Designing a minibinder against Escherichia coli MbeD

How does a small protein grip a helical surface where oily and aromatic side chains lie among glutamates and glutamines? Covering the oily groups is favorable, but any polar group buried along the way needs a partner to replace water. That is the problem posed by our target, mobilization protein MbeD from Escherichia coli.

Here is the target sequence: MTELETHLLNALEQLQQDYMQRLSEWESAFVELQKMFSLTQRDNAMLNERVMQLSQQVQHLSEQTERLSQLYSENWR

We start from this two-helix minibinder of 82 residues: SARLLLSFLNGAIRAIEKEIRDKEAVEETIEEYVDNDEVRERALEKVGAVIDALERLKGVVSSFAAEVAEAIKAADDADDSD

The two are predicted to dock like this:
Amino acid sequence: MTELETHLLNALEQLQQDYMQRLSEWESAFVELQKMFSLTQRDNAMLNERVMQLSQQVQHLSEQTERLSQLYSENWR
Amino acid sequence: SARLLLSFLNGAIRAIEKEIRDKEAVEETIEEYVDNDEVRERALEKVGAVIDALERLKGVVSSFAAEVAEAIKAADDADDSD
């Protein structure tokens, strides 16, 4: 193996090591970001359930208000 | 927002694909110009390891992008009411 060939293989080894470290760091960052996104989606689903429950309560109150308004107009004296 | 995140992830995928093409061009140069069989095989092995790592990273980012795209579609379907 010539001196030039040895220098080529050493340069490629350094390239490989530098890239593998950086790519491992990027992979970890994307995995962590994906985990954070998944947790956010779960929290949003929980909030949507609470909004649906509140919407049902508001509709019930609105129906009660209509009944009271109708009783008022029929029975005021 | 999820749309901004998806745009970022798609940009990352395109950048990774460019890195892969650049390293494949390095492989072509090694194949053409390195005459010693043992040196050529060892050089290709080192660049191939980098390409394999880039493909793995692309897989991770692509899986994430698909998850984000699905979440956007689900939100759009829920909001598309008449």
């Amino acid at each position: 193996m010539t001196e030039l060939e040895t220098h080529l293989l050493n340069a490629l080894e350094q390239l490989q090591q530098d890239y593998m470290q950086r790519l491992s760091e990027w992979e970890s960052a994307f995995v962590e970001l994906q985990k954070m996104f998944s947790l956010t989606q779960r929290d949003n689903a929980m909030l949507n359930e609470r909004v649906m429950q509140l919407s049902q309560q508001v509709q019930h109150l609105s129906e009660q208000t209509e009944r009271l308004s109708q009783l008022y107009s029929e029975n005021w004296r | 927002s999820a749309r901004l995140l998806l745009s970022f992830l798609n940009g990352a995928i395109r950048a990774i694909e460019k890195e892969i093409r650049d390293k494949e061009a390095v492989e072509e140069t090694i194949e053409e110009y390195v005459d010693n069989d043992e040196v050529r095989e060892r050089a290709l092995e080192k660049v191939g390891a980098v390409i394999d790592a880039l493909e793995r990273l692309k897989g991770v980012v692509s899986s994430f992008a698909a998850e984000v795209a699905e979440a956007i579609k689900a939100a759009d379907d829920a909001d598309d009411s008449d």

Every structure and binding outcome here is computed, and nothing has been measured. Mutations are always in the binder, and each design is built on the current lead and compared with it.

1. We begin with Lys46 to Ser in the second helix, where the lysine lies against target Leu12 and forms a salt bridge with target Glu13. The variant is predicted to gain affinity, and it becomes the current lead. Serine hydrogen-bonds to target Gln16, while binder Arg42 takes over the salt bridge and bonds to target Asn10. This rearranged polar network may explain the gain.

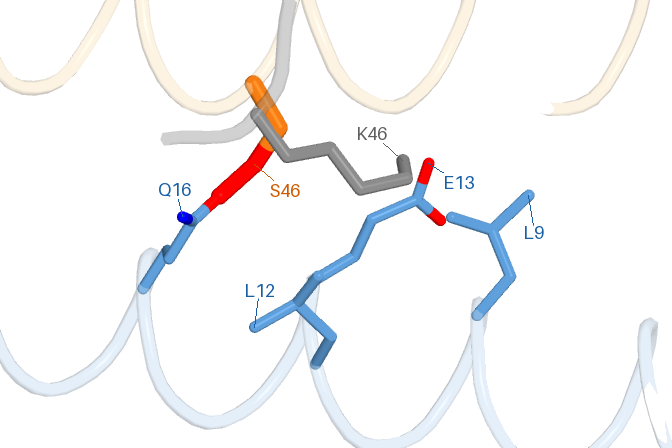
Lys46 to Ser, with the old side chain gray, the new one orange, and target Leu12, Glu13 and Gln16 blue. The close-ups each come from a single predicted structure, whose polar contacts are dashed; a bond that most other predictions lack is treated as absent in the text.

2. Next come Gly11 to Asp, Ser46 to Lys, Leu54 to Phe and Phe64 to Ile. Gly11 has no steady partner; on the target, Ser46 bonds to Gln16, Leu54 touches Leu23, and Phe64 covers Leu33, Gln34 and Phe37. Predicted affinity is similar, so the lead stays. Phe54 adds target Tyr19 and Trp26, while Ile64 shifts toward target Phe30. Gains and losses may cancel.

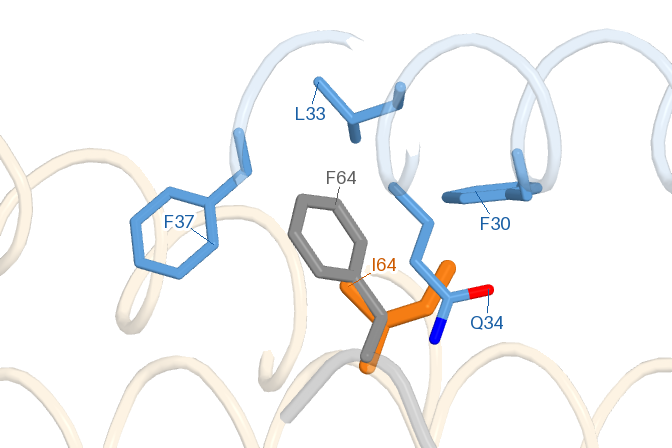
Phe64 to Ile, beside target Phe30, Leu33, Gln34 and Phe37.

3. Now take Arg42 to Lys, Ser46 to Asn, Val61 to Tyr and Phe64 to Tyr. The first two positions hold the polar network, and the others meet target Phe30 and Phe37, respectively. Modeling suggests a large loss of affinity. The binder cannot be placed reliably, so crowding by the tyrosines is only a guess.

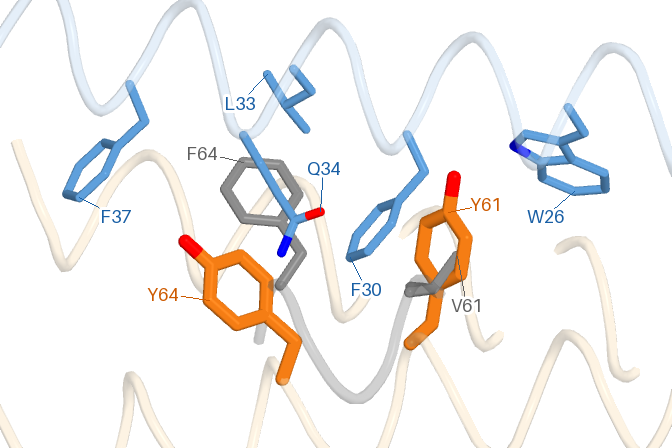
Phe64 to Tyr and Val61 to Tyr, near target Trp26, Phe30 and Phe37.

4. We try Asn10 to Leu, at a first-helix position without steady contact, and Ser46 to Lys, replacing the partner of target Gln16. Modeled binding holds steady. Lysine recovers target Leu12 and Glu13 as binder Arg42 loses its polar links, suggesting that the two arrangements can be comparable.

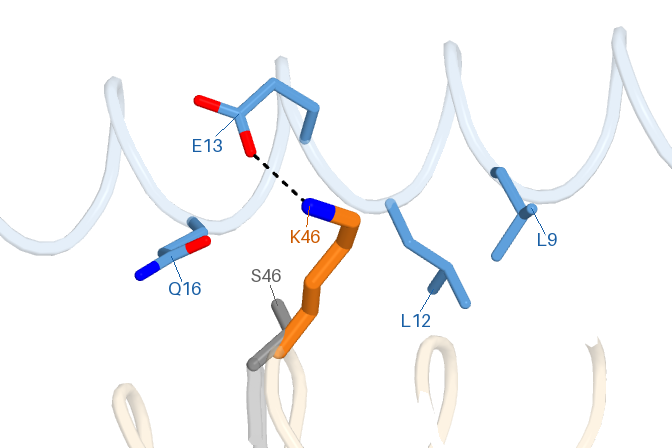
Ser46 to Lys, with target Leu12, Glu13 and Gln16.

5. Consider Phe64 to Gln with Glu67 to Asn. Both original residues touch target Phe37, and the glutamate hydrogen-bonds to target Gln34 and Ser38. This variant is expected to lose much of its affinity. No dependable complex emerges; plausibly, we have removed hydrophobic cover and shortened a polar side chain's reach at once.

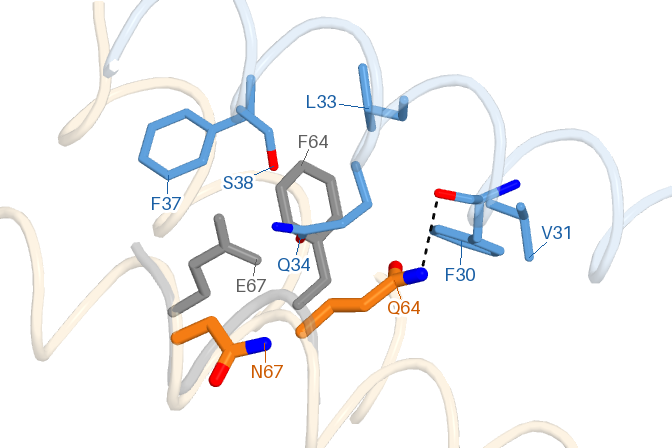
Phe64 to Gln and Glu67 to Asn, near target Gln34, Phe37 and Ser38.

6. Phe64 to Leu, alone, replaces the ring lying across target Leu33, Gln34 and Phe37. Predicted affinity is lower. Leucine no longer reaches Phe37, and binder Glu67 loses both that ring and target Ser38. Being hydrophobic is apparently not enough at this position.

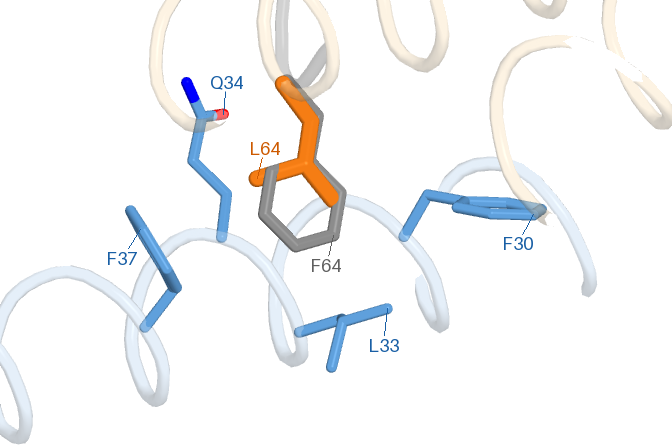
Phe64 to Leu, facing target Leu33, Gln34 and Phe37.

7. Val50 to Leu enlarges a second-helix residue that rests against target Gln16, Tyr19 and Met20. Modeling suggests that the binder retains its affinity, and the lead is unchanged. Leucine keeps Gln16 and Tyr19 but gives up Met20, so its extra carbon seems to buy little.

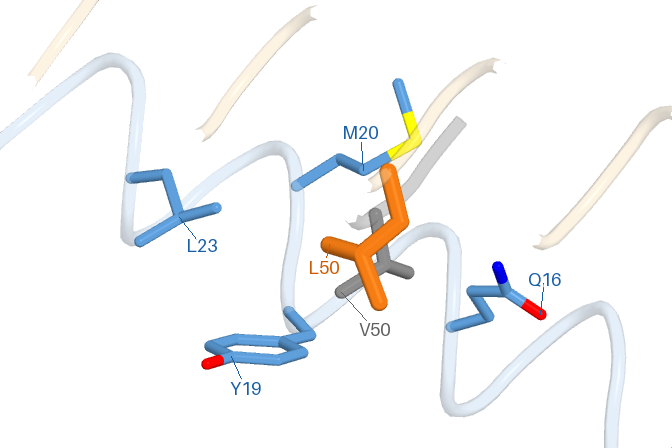
Val50 to Leu, among target Gln16, Tyr19 and Met20.

8. We pair Ser46 to Lys with Val50 to Ile, changing two neighbors of target Gln16. Computed binding rises slightly, and both mutations carry forward. Lysine again bridges to target Glu13, and isoleucine reaches target Leu15 as well as Gln16 and Tyr19. The current lead now differs from the start only at position 50, which credits isoleucine with the gain over the start, perhaps because it extends valine's branched shape.

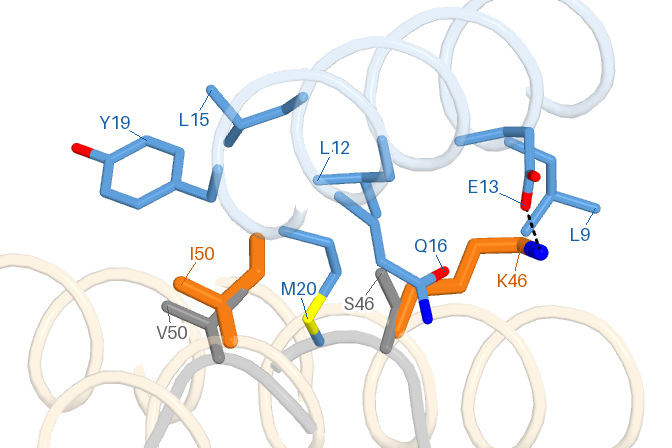
Val50 to Ile and Ser46 to Lys, with target Glu13, Leu15, Gln16 and Tyr19.

9. Here we make Ile50 to Ser, Leu57 to Val, Val61 to Tyr and Phe64 to Gln. The original residues form a stripe along target Tyr19, Trp26, Phe30 and Phe37. The variant is predicted to lose affinity heavily. Its placement is too uncertain to read contacts, but making this oily stripe more polar is a likely cause.

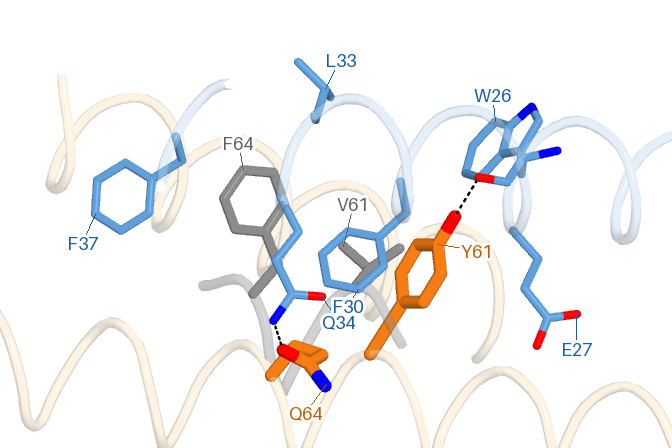
Phe64 to Gln and Val61 to Tyr, beside target Trp26, Phe30 and Phe37.

10. Phe64 to Ile now comes by itself, at the contact with target Leu33, Gln34 and Phe37. Predicted affinity is similar, and the lead keeps phenylalanine. Isoleucine meets target Phe30 and Gln34, while binder Leu5 covers target Leu33. That compensation may be why isoleucine is tolerated better than leucine, although both lose Phe37.

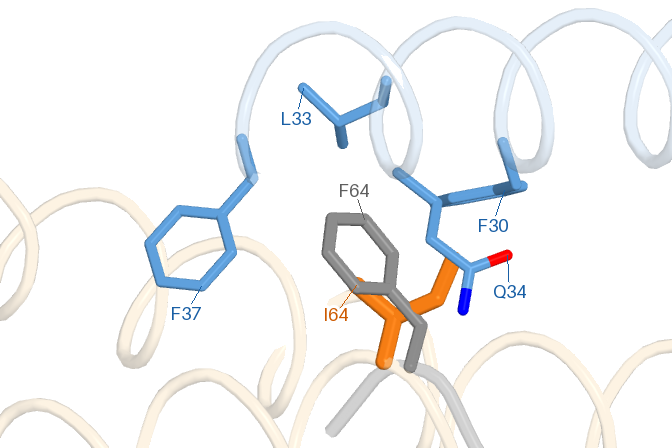
Phe64 to Ile, with target Phe30, Leu33, Gln34 and Phe37.

11. Ala2 to Met accompanies Phe64 to Arg. The alanine only grazes target Phe37, whereas the phenylalanine sits against it. Modeling suggests that the binder loses a great deal of affinity, and it yields no trustworthy arrangement. A charge amid hydrophobic groups is the likelier culprit, though neither mutation is tested alone.

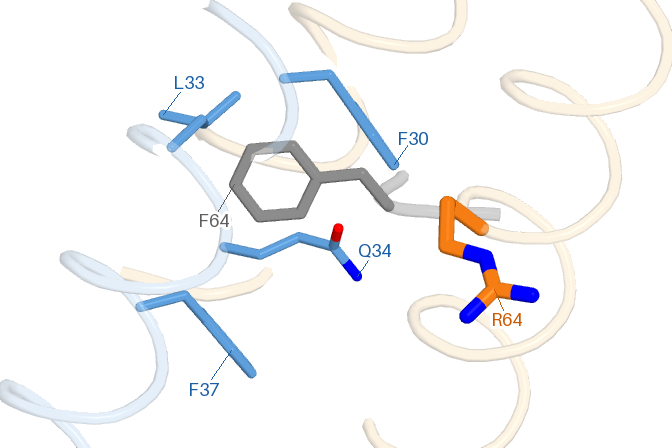
Phe64 to Arg, near target Phe30, Leu33 and Phe37.

12. We try Lys23 to Phe with Phe64 to Ile. From the first helix, the lysine leans on and hydrogen-bonds to target Tyr19, while Phe64 covers the patch around target Leu33. Modeled binding holds steady. Phe23 contacts target Leu15 and Tyr19, and Ile64 again finds target Phe30, apparently an even exchange.

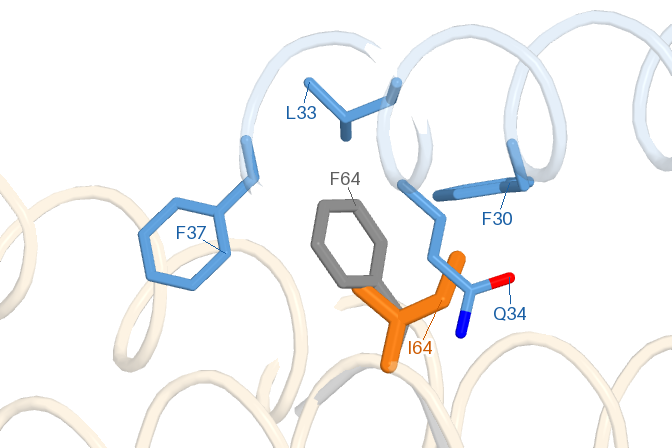
Phe64 to Ile, among target Phe30, Leu33, Gln34 and Phe37.

13. Lys23 to Phe, on its own, removes the lysine's hydrogen bond to target Tyr19. The variant is expected to keep the affinity of the current lead. The ring settles against target Leu15 and Tyr19, so nonpolar contact seems to repay the lost bond and little more.

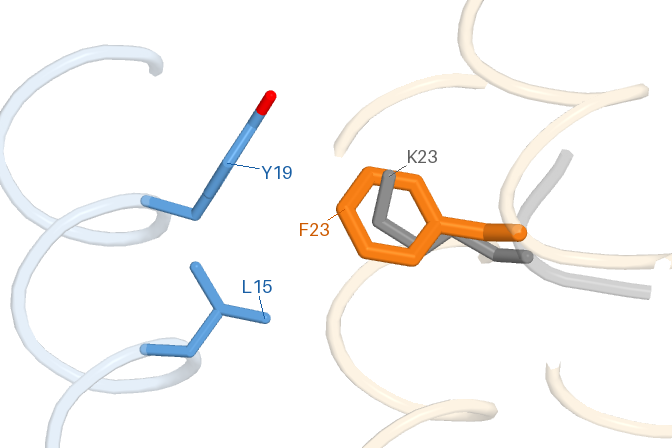
Lys23 to Phe, beside target Leu15 and Tyr19.

14. Ala12 to Ser joins Lys23 to Phe, altering a glancing contact with target Phe30 and the bond to target Tyr19. Predicted affinity is again similar, and neither mutation is kept. Serine still only brushes Phe30, probably too lightly to matter, and Phe23 meets target Leu15 and Tyr19 as before.

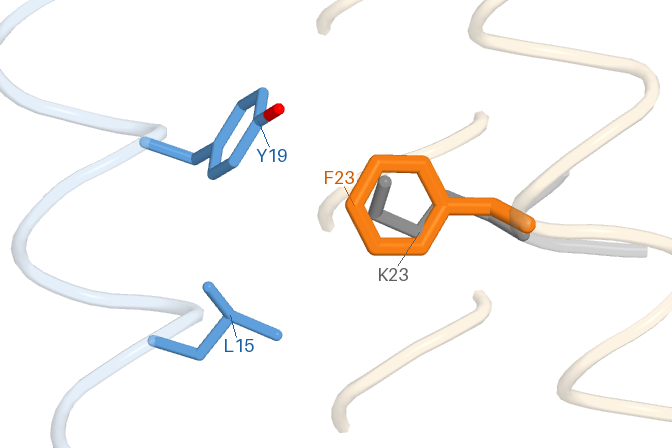
Lys23 to Phe, with target Leu15 and Tyr19.

15. Now we combine Phe8 to Met, Val39 to Ile, Lys46 to Ile and Ala71 to Tyr. On the target, Phe8 touches Phe30; Val39 touches Met1, Glu5 and Leu9; Lys46 pairs with Glu13; and Ala71 meets Phe37. Modeling suggests a steep loss of affinity, with no credible docked structure. Isoleucine cannot form the salt bridge and tyrosine may be too bulky, but we cannot separate the causes.

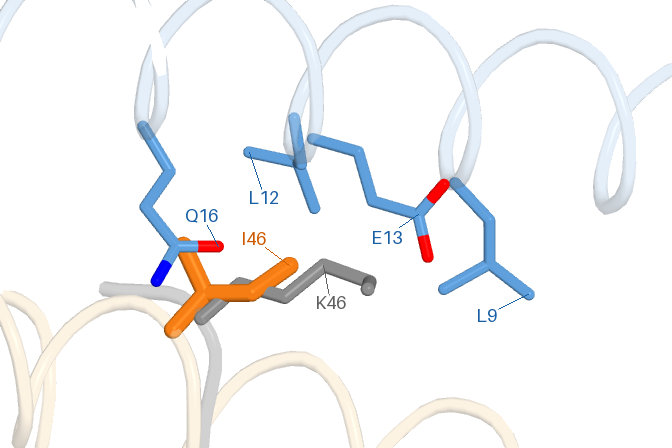
Lys46 to Ile, near target Leu12, Glu13 and Gln16.

16. We try Phe8 to Tyr, opposite target Phe30, and Lys46 to Arg, opposite target Leu12 and Glu13. Computed binding drops sharply. Yet both residues keep their partners, arginine adds a hydrogen bond to target Gln16, and only the contact between binder Val47 and target Leu12 disappears. The contacts do not explain so large a drop.

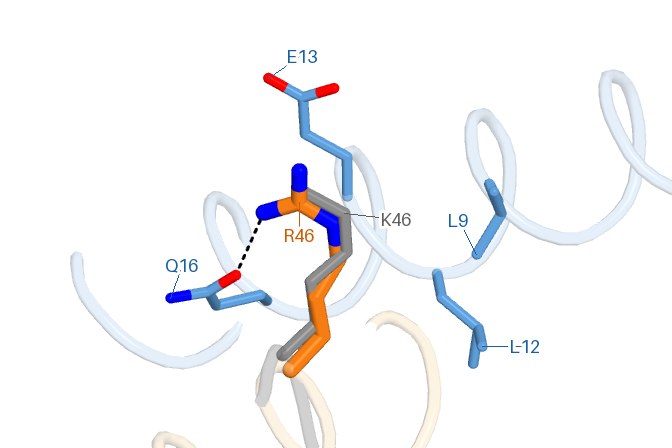
Lys46 to Arg, with target Leu12, Glu13 and Gln16.

17. Take Lys23 to Phe, Glu28 to Arg, Leu54 to Phe and Ser81 to Asn. Lys23 engages target Tyr19 and Leu54 touches target Leu23, while the other two lack steady partners. The variant is predicted to gain slightly in affinity and becomes the current lead. Both new rings meet Tyr19, Phe54 keeps Leu23, and Arg28 and Asn81 make no lasting contact. Aromatic packing may help, but Phe23 alone is neutral and Phe54 is never isolated, so the credit belongs to the set.

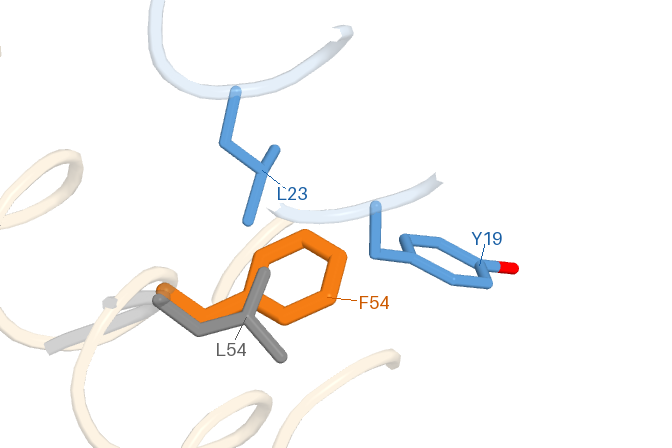
Leu54 to Phe, beside target Tyr19 and Leu23.

That last design is the best overall: SARLLLSFLNGAIRAIEKEIRDFEAVERTIEEYVDNDEVRERALEKVGAIIDAFERLKGVVSSFAAEVAEAIKAADDADDND

It carries Lys23 to Phe, Glu28 to Arg, Val50 to Ile, Leu54 to Phe and Ser81 to Asn. Its predicted binding is far better than that of the start, though confidence in the modeled interface is only moderate.

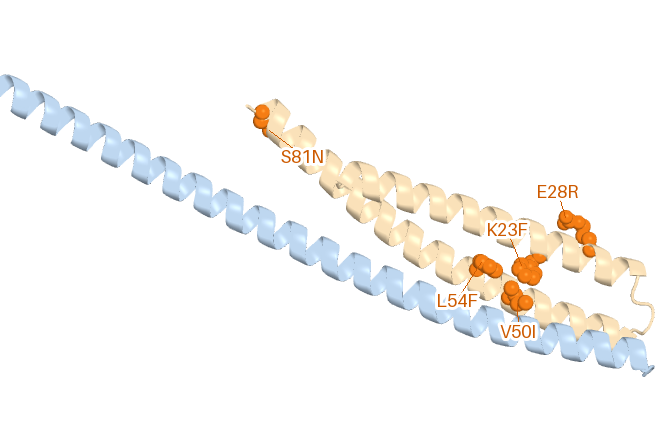
The final complex, with the target pale blue, the binder pale orange, and side chains that differ from the start as orange spheres.

So what does MbeD want from a binder? The predictions favor a long hydrophobic stripe on the second helix. Binder Ile50 fits beside target Leu15 and Tyr19, leucine or phenylalanine at 54 covers target Leu23, and binder Leu57 and Val61 lie along target Trp26 and Phe30. Position 64 favors phenylalanine or isoleucine over leucine, so shape appears to count. From the first helix, Phe8 meets target Phe30, and either lysine or phenylalanine at 23 serves target Tyr19.

Polar partners border the stripe. Binder Lys46 pairs with target Glu13, though serine also works in the starting background, and binder Glu67 bonds to target Gln34 and Ser38. The predictions disfavor designs with glutamine, arginine or tyrosine at 64, tyrosine at 61, or joint changes at 8 and 46. Those warnings all come from combined mutations, so they are safest read as advice to keep the oily stripe continuous and to check even conservative substitutions.